A minibinder for the PEBP-like protein of Aspergillus

Our starting design was a helical minibinder of 83 residues, and it could not be placed with any confidence on its target, the PEBP-like protein from Aspergillus.

The target sequence: MHLTVFTISYCLLLTSVNGQHEKLFTSRPAFAKYPYPTISLRCHEIGPSGSTLHVDHMAEGAGYVPSLSWPSAARNVREYLLVSEDPDAPLSHSVIHGLYYGIPRVFTGIDHEDFELNEKHDDPYLLKGGFRYGQNRGDTVYLPPRSLPGQGPHRYFYELIALNQPIDRSKLSDRATLEEIEAAIRGKVVGWGAWAGVVKNEG

The starting binder: MKKLQALLKAFIEESASKELTDEQEAMLEDFLKFIQESSDDGDDDPDDFLELMKEYFKEHGVTDEEEASKIIRRFFRFLAANK

Predicted structure:
Amino acid sequence: MHLTVFTISYCLLLTSVNGQHEKLFTSRPAFAKYPYPTISLRCHEIGPSGSTLHVDHMAEGAGYVPSLSWPSAARNVREYLLVSEDPDAPLSHSVIHGLYYGIPRVFTGIDHEDFELNEKHDDPYLLKGGFRYGQNRGDTVYLPPRSLPGQGPHRYFYELIALNQPIDRSKLSDRATLEEIEAAIRGKVVGWGAWAGVVKNEG
Amino acid sequence: MKKLQALLKAFIEESASKELTDEQEAMLEDFLKFIQESSDDGDDDPDDFLELMKEYFKEHGVTDEEEASKIIRRFFRFLAANK
């Protein structure tokens, strides 16, 4: 009768696609008052959280950030932050795939065009969506998921974080780090949501 | 205050043949007409203007939320490009 026990254990492992994982940015002290997601973050283009990523969202293809959507901002929201990370890499910490801040409160979604560089502007970190990017594991705006055969499933989390005050950019380096962002949002978090895409890494 | 209305008009004109469906264009023209007929001159803030546009689309039921979001983001990108 081990099948039922393994099935339950397997399902419990897979239910953690809502951003509730101790390695994730949303588990840090800035989120102490918001331990659970409160924003319904969706990706209509791919499917429910936990869906397999299409090649268009991987380094082997176009490398596009998945199109994300969410409900209108609550009254106390002034802007959003978005973090993309992989906690399943064989490391003691998550691999940061993207870090974006200053997303306007009026937005209820983003797509890959928003992540293109705004080459007309003086700020080299400003994107066409009107927000800025910080450091990821690579040296780019976005580090797309890639196939890693033999490593088993990797969950690529996209975490939308609602703030009741704008981030004070004077306290950030030009290409902001995750640690700088965490310090800058303390006391400002009023909610968050997550969506995860999966790369199965079969083989 | 007329700056944002003029930018919306320019957005509609520049986008109509390439990026906007006839339905989307009609929605934006209806909103522009609504704003032009309003005596509320407090919409010079781009964020407030975009919030009013969003609420107008929601109340008038002319498109689904995903499509309204795309139009608002496209206009936001137009505003950023024309600073």

Every structure and effect here was computed, and none was confirmed by experiment. Each mutant was made from, and compared with, the best design so far, which we will call the incumbent.

Mutant 1. We began with E to Y at position 66, in the binder's fourth helix, where the glutamate had no assignable partner. After this substitution, the binder was predicted to bind as before. Its placement was still uncertain, so we kept the starting design.

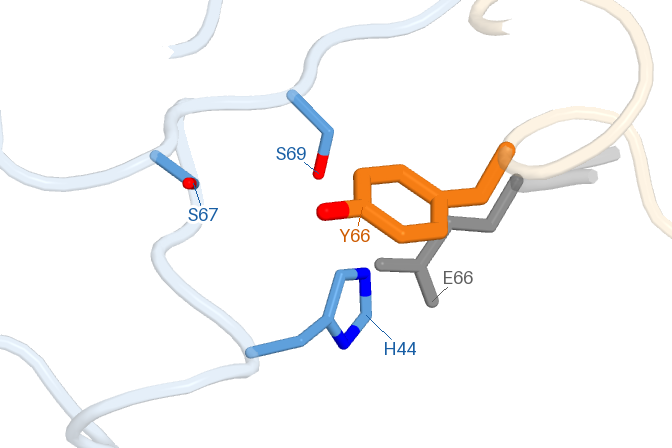
E to Y at position 66, with the old side chain gray, the new one orange, and target H44, S67 and S69 blue. Only one of the repeated predictions is pictured each time, with dashes for its possible hydrogen bonds; the text goes by what most predictions agree on, which may be fewer bonds.

Mutant 2. Four substitutions came together: L to E at position 50, in the third helix, and E to D at 66, I to D at 72 and R to T at 73, in the fourth. Introducing them lowered the predicted affinity, and the incumbent stayed. Two hydrophobic side chains had become acids, but with neither design reliably docked, no contact could explain the loss.

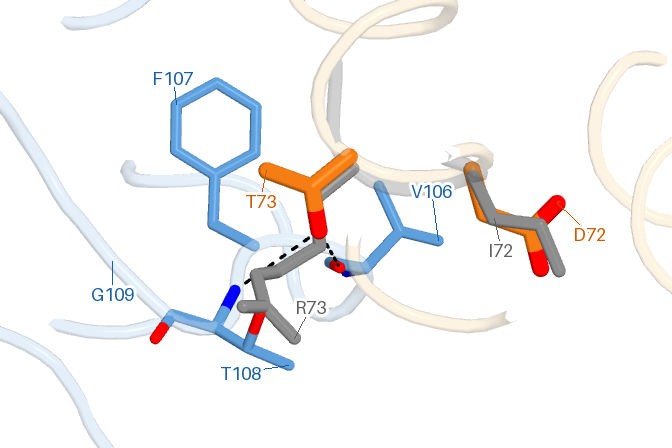
R to T at 73 and I to D at 72, with the old binder laid onto the new pose beside target V106, F107, T108 and G109.

Mutant 3. R to D at position 77 reversed a charge on the fourth helix, whose partners were still unknown. It was expected to weaken binding and was dropped. The positive charge may have mattered, though there was no dependable pose to show how.

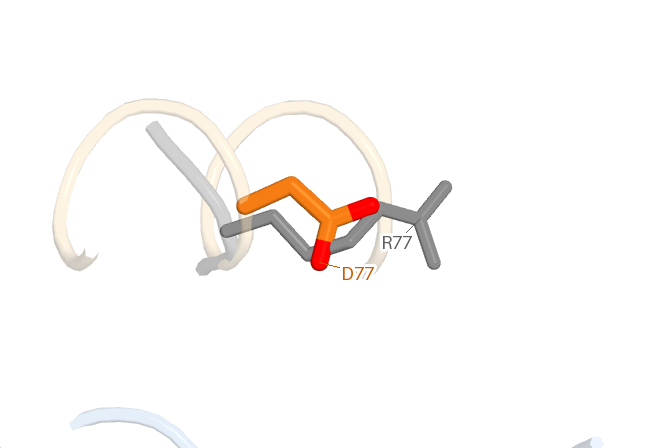
R to D at position 77, with the old binder laid onto the new pose and no target residue near enough to draw.

Mutant 4. Next came K to F at position 54, replacing a third-helix lysine that had no definable contacts. This one was flagged as probably tighter in the prediction, and it became the incumbent. The binder now took a definite pose, with F54 against target V106. An aromatic ring plausibly covered that hydrophobic loop residue better than a flexible, charged lysine could.

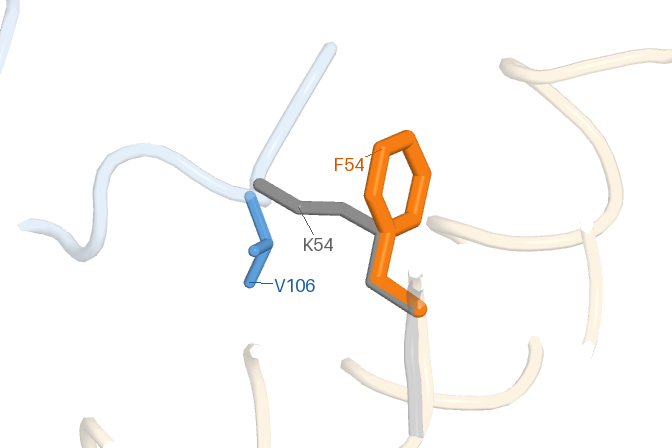
K to F at position 54, with the old binder laid onto the new pose beside target V106.

Mutant 5. This combined L to E at position 50, R to K at 73 and A to K at 80. The leucine had rested on target V106, and the alanine's backbone had hydrogen-bonded to target N118. The arginine had lain against target F107 and G109, with a hydrogen bond to the G109 backbone and a salt bridge to D111. After these substitutions, the binder was predicted to bind far more loosely, so we kept mutant 4. The defined pose was gone, and any of the three changes could have contributed.

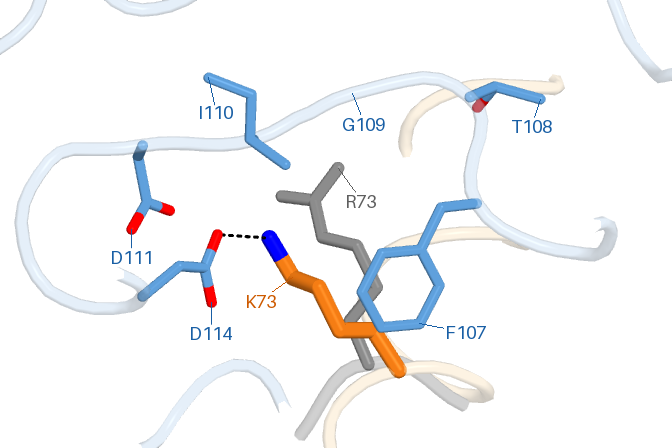
R to K at position 73, with target F107 through D111 and D114.

Mutant 6. Toward the binder's C terminus came F to M at position 76, A to V at 80 and K to T at 83. The phenylalanine had contacted target P104, F107, G129 and G130, the alanine target N118, and the lysine target H121. Introducing the three raised the predicted affinity greatly, giving a new incumbent. M76 kept all those partners but P104, and T83 only grazed H121. V80 retained the backbone hydrogen bond and added packing against target N118, L126 and K128. Nearby, binder R77 traded salt bridges with target D111 and E113 for packing on E113. Valine may have filled space that alanine left open, though it was never tested alone.

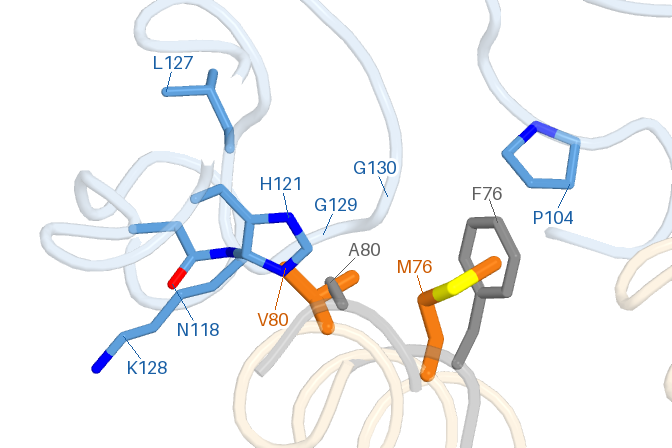
A to V at 80 and F to M at 76, with target P104, N118, H121 and L127 through G130.

Mutant 7. Here we had E to G at position 19, in the first helix, D to G at 40, in a loop, and E to Q at 59, in the third helix. None of these acids had a lasting target contact. The set was expected to leave binding as it was, and was not adopted. The replacements found no steady partners either, which probably explained the indifference.

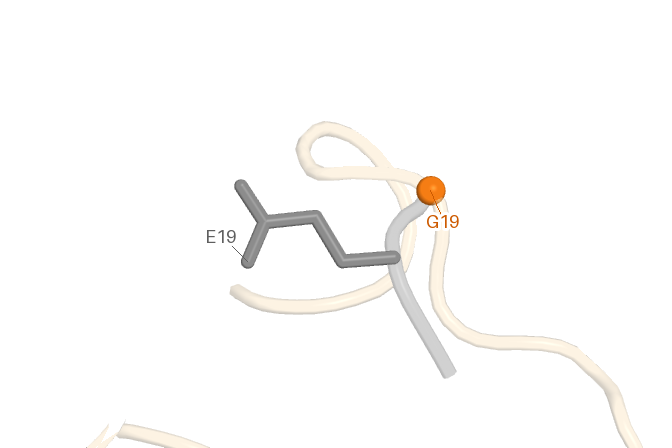
E to G at position 19, with no target residue close enough to draw.

Mutant 8. This carried L to F at position 50, E to L at 65, E to Q at 66 and A to F at 81. Binder E65 had hydrogen-bonded to target S72, while L50 had brushed target V106, E66 target H44 and T108, and A81 target N118. The prediction flagged it as probably looser, and the incumbent stood. Q66 gained hydrogen bonds to target T108 and the W70 backbone, but L65 lost the bond to S72, and both phenylalanines made only glancing contact. The added bulk apparently found little to fill, but no single cause could be isolated.

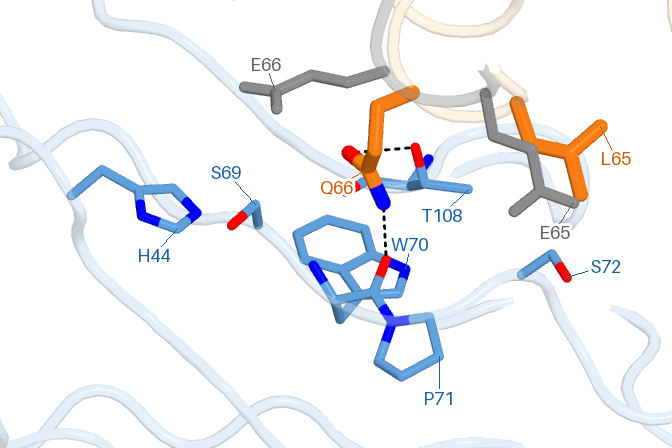
E to Q at 66 and E to L at 65, with target H44, W70, S72 and T108.

Mutant 9. S to L at position 69 replaced a fourth-helix serine that sat against target T108, hydrogen-bonding to both its side chain and its backbone. After the substitution, the modelled binder likely bound more loosely, and we set it aside. Leucine lay against target V106 and T108 but made neither bond, and several other contacts shifted. This stretch of loop seemed to prefer a small hydroxyl to extra hydrophobic surface.

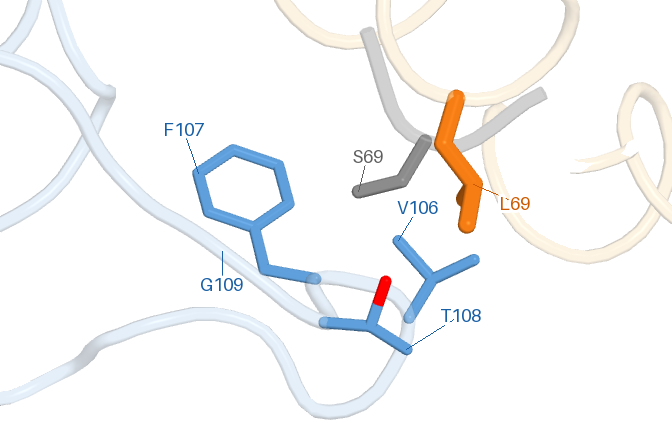
S to L at position 69, with target V106, F107, T108 and G109.

Mutant 10. E to F at position 65 replaced the glutamate that hydrogen-bonded to target S72. Introducing it kept the predicted affinity about level, and mutant 6 remained the incumbent. The ring merely skimmed target T108, so the lost hydrogen bond was probably worth little.

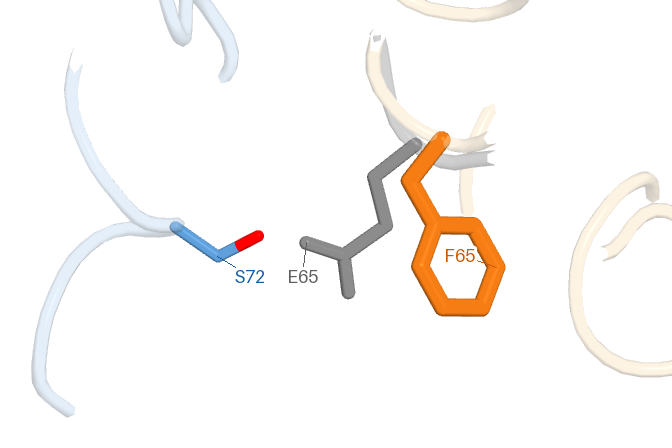
E to F at position 65, with target S72.

Mutant 11. L to E at position 50 now came alone, at a leucine that lightly touched target V106. It was expected to weaken binding greatly and was rejected. The glutamate grazed target P104 and V106, and binder S69 gained a hydrogen bond to the V106 backbone. Those contacts hardly explained so large a loss. Possibly an acid was costly beside that nonpolar patch, or the leucine had supported the binder's own fold.

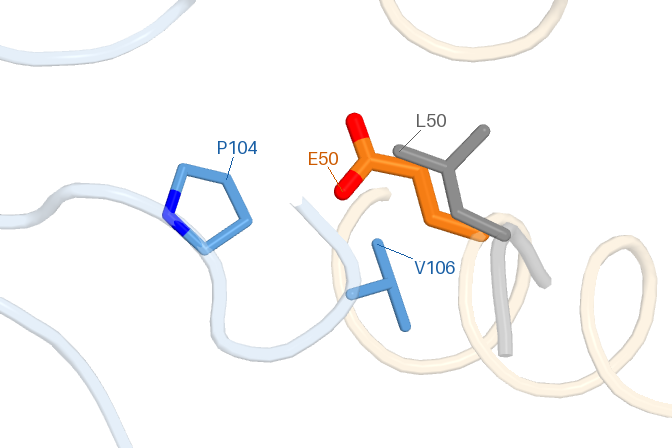
L to E at position 50, with target P104 and V106.

Mutant 12. This brought D to Y at position 47, E to P at 65, E to A at 66 and A to S at 81. The aspartate, in the third helix, had just reached target P104. Binder E65 had its bond to target S72, while E66 lightly met target H44 and T108, and A81 target N118. Flagged as probably tighter in the prediction, this mutant became the incumbent. Y47 lay against target P104 and G130 and hydrogen-bonded to the G130 backbone. The backbone of S81 bonded to target N118, although V80 stopped packing there, and P65 and A66 made only faint contacts. Tyrosine, offering both a ring and a hydroxyl, was a plausible contributor, but the gain belonged to the set.

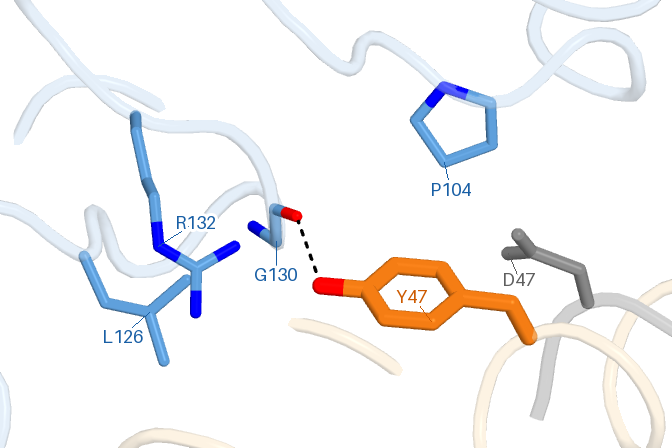
D to Y at position 47, with target P104, L126, G130 and R132.

Mutant 13. K to A at position 18 shortened a first-helix lysine with no steady target partner. After this substitution, the binder was predicted to bind as before, and the incumbent stayed. Alanine had no lasting contact either, as we would expect outside the interface.

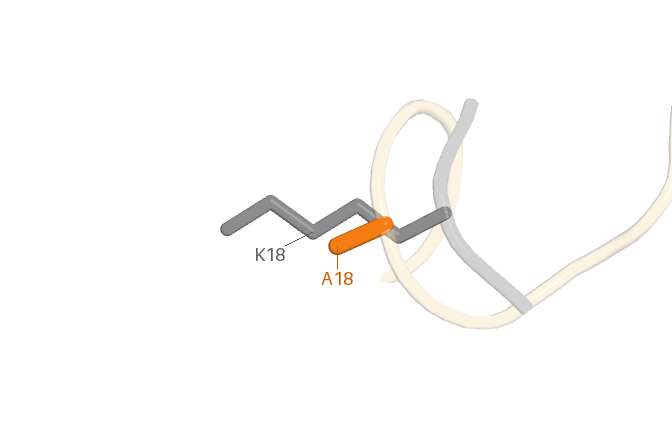
K to A at position 18, with no target residue within drawing distance.

Mutant 14. The fourth helix received P to I at position 65, R to K at 73 and R to D at 77. The proline had brushed target S72 and T108. R73 had lain along target F107, G109 and I110, bonding to the G109 backbone and pairing with D111 and D114. R77 had contacted target E113 and K128 and also paired with D114. Introducing the three lowered the predicted affinity, so none was kept. K73 preserved both salt bridges but lost the backbone bond, and I65 only grazed S72. D77 still held K128 but put a negative charge beside target D114. Repulsion there was a reasonable suspect, consistent with mutant 3.

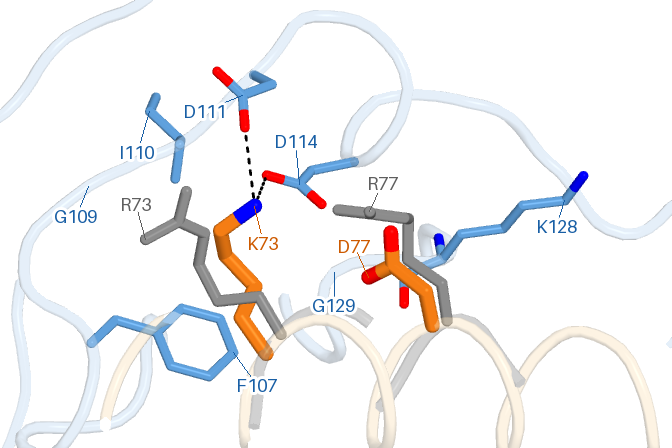
R to K at 73 and R to D at 77, with target F107, G109, D111, D114 and K128.

Mutant 15. This joined A to T at position 66, S to L at 69 and R to K at 73. The alanine had skimmed target T108, the serine had hydrogen-bonded to it, and the arginine had bonded to target G109, D111 and D114. The combination was expected to weaken binding greatly, and the incumbent held. T66 had no steady contact, L69 packed without hydrogen bonds, and K73 kept its bonds to G109 and D114 but lost D111. Binder M76 also slipped off target F107 and G129. Disturbing two neighbouring polar anchors may have compounded the loss seen in mutant 9.

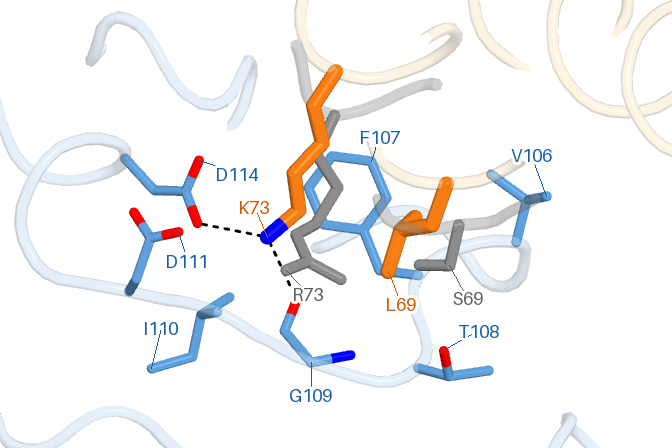
R to K at 73 and S to L at 69, with target V106 through D111 and D114.

The best design overall was mutant 12, which carried forward the substitutions of mutants 4 and 6. It had a confidently modelled interface and was predicted to bind far better than the start.

Its sequence: MKKLQALLKAFIEESASKELTDEQEAMLEDFLKFIQESSDDGDDDPYDFLELMFEYFKEHGVTDPAEASKIIRRFMRFLVSNT

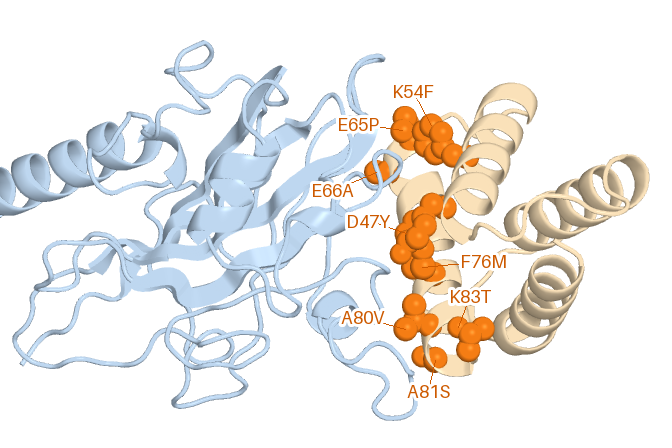
The final complex, with the target pale blue, the binder pale orange and the side chains that differ from the start as orange spheres.

So what did this target want? The predictions favored two helices laid against a surface made mostly of loops. On the binder's third helix, they favored an aromatic ring at 54 over target V106, the only gain traced to one substitution, and leucine at 50. Beside these, Y47 met target P104 and G130, and E51 paired with target R105.

On the fourth helix, they favored a small hydrogen-bonding serine at 69 for target T108, and arginines at 73 and 77 facing the target's acidic D111, E113 and D114. Moderately sized hydrophobic residues completed the interface, with M76 against target F107, G129 and G130, and V80 against target L126 and K128, while the backbone at 80 and 81 bonded to target N118.

The predictions argued against acids at 50 or 77 and leucine at 69. Lysine at 73 was also suspect, though it appeared only in combinations. Substitutions away from the interface, or an aromatic ring at its edge at 65, offered no predicted benefit.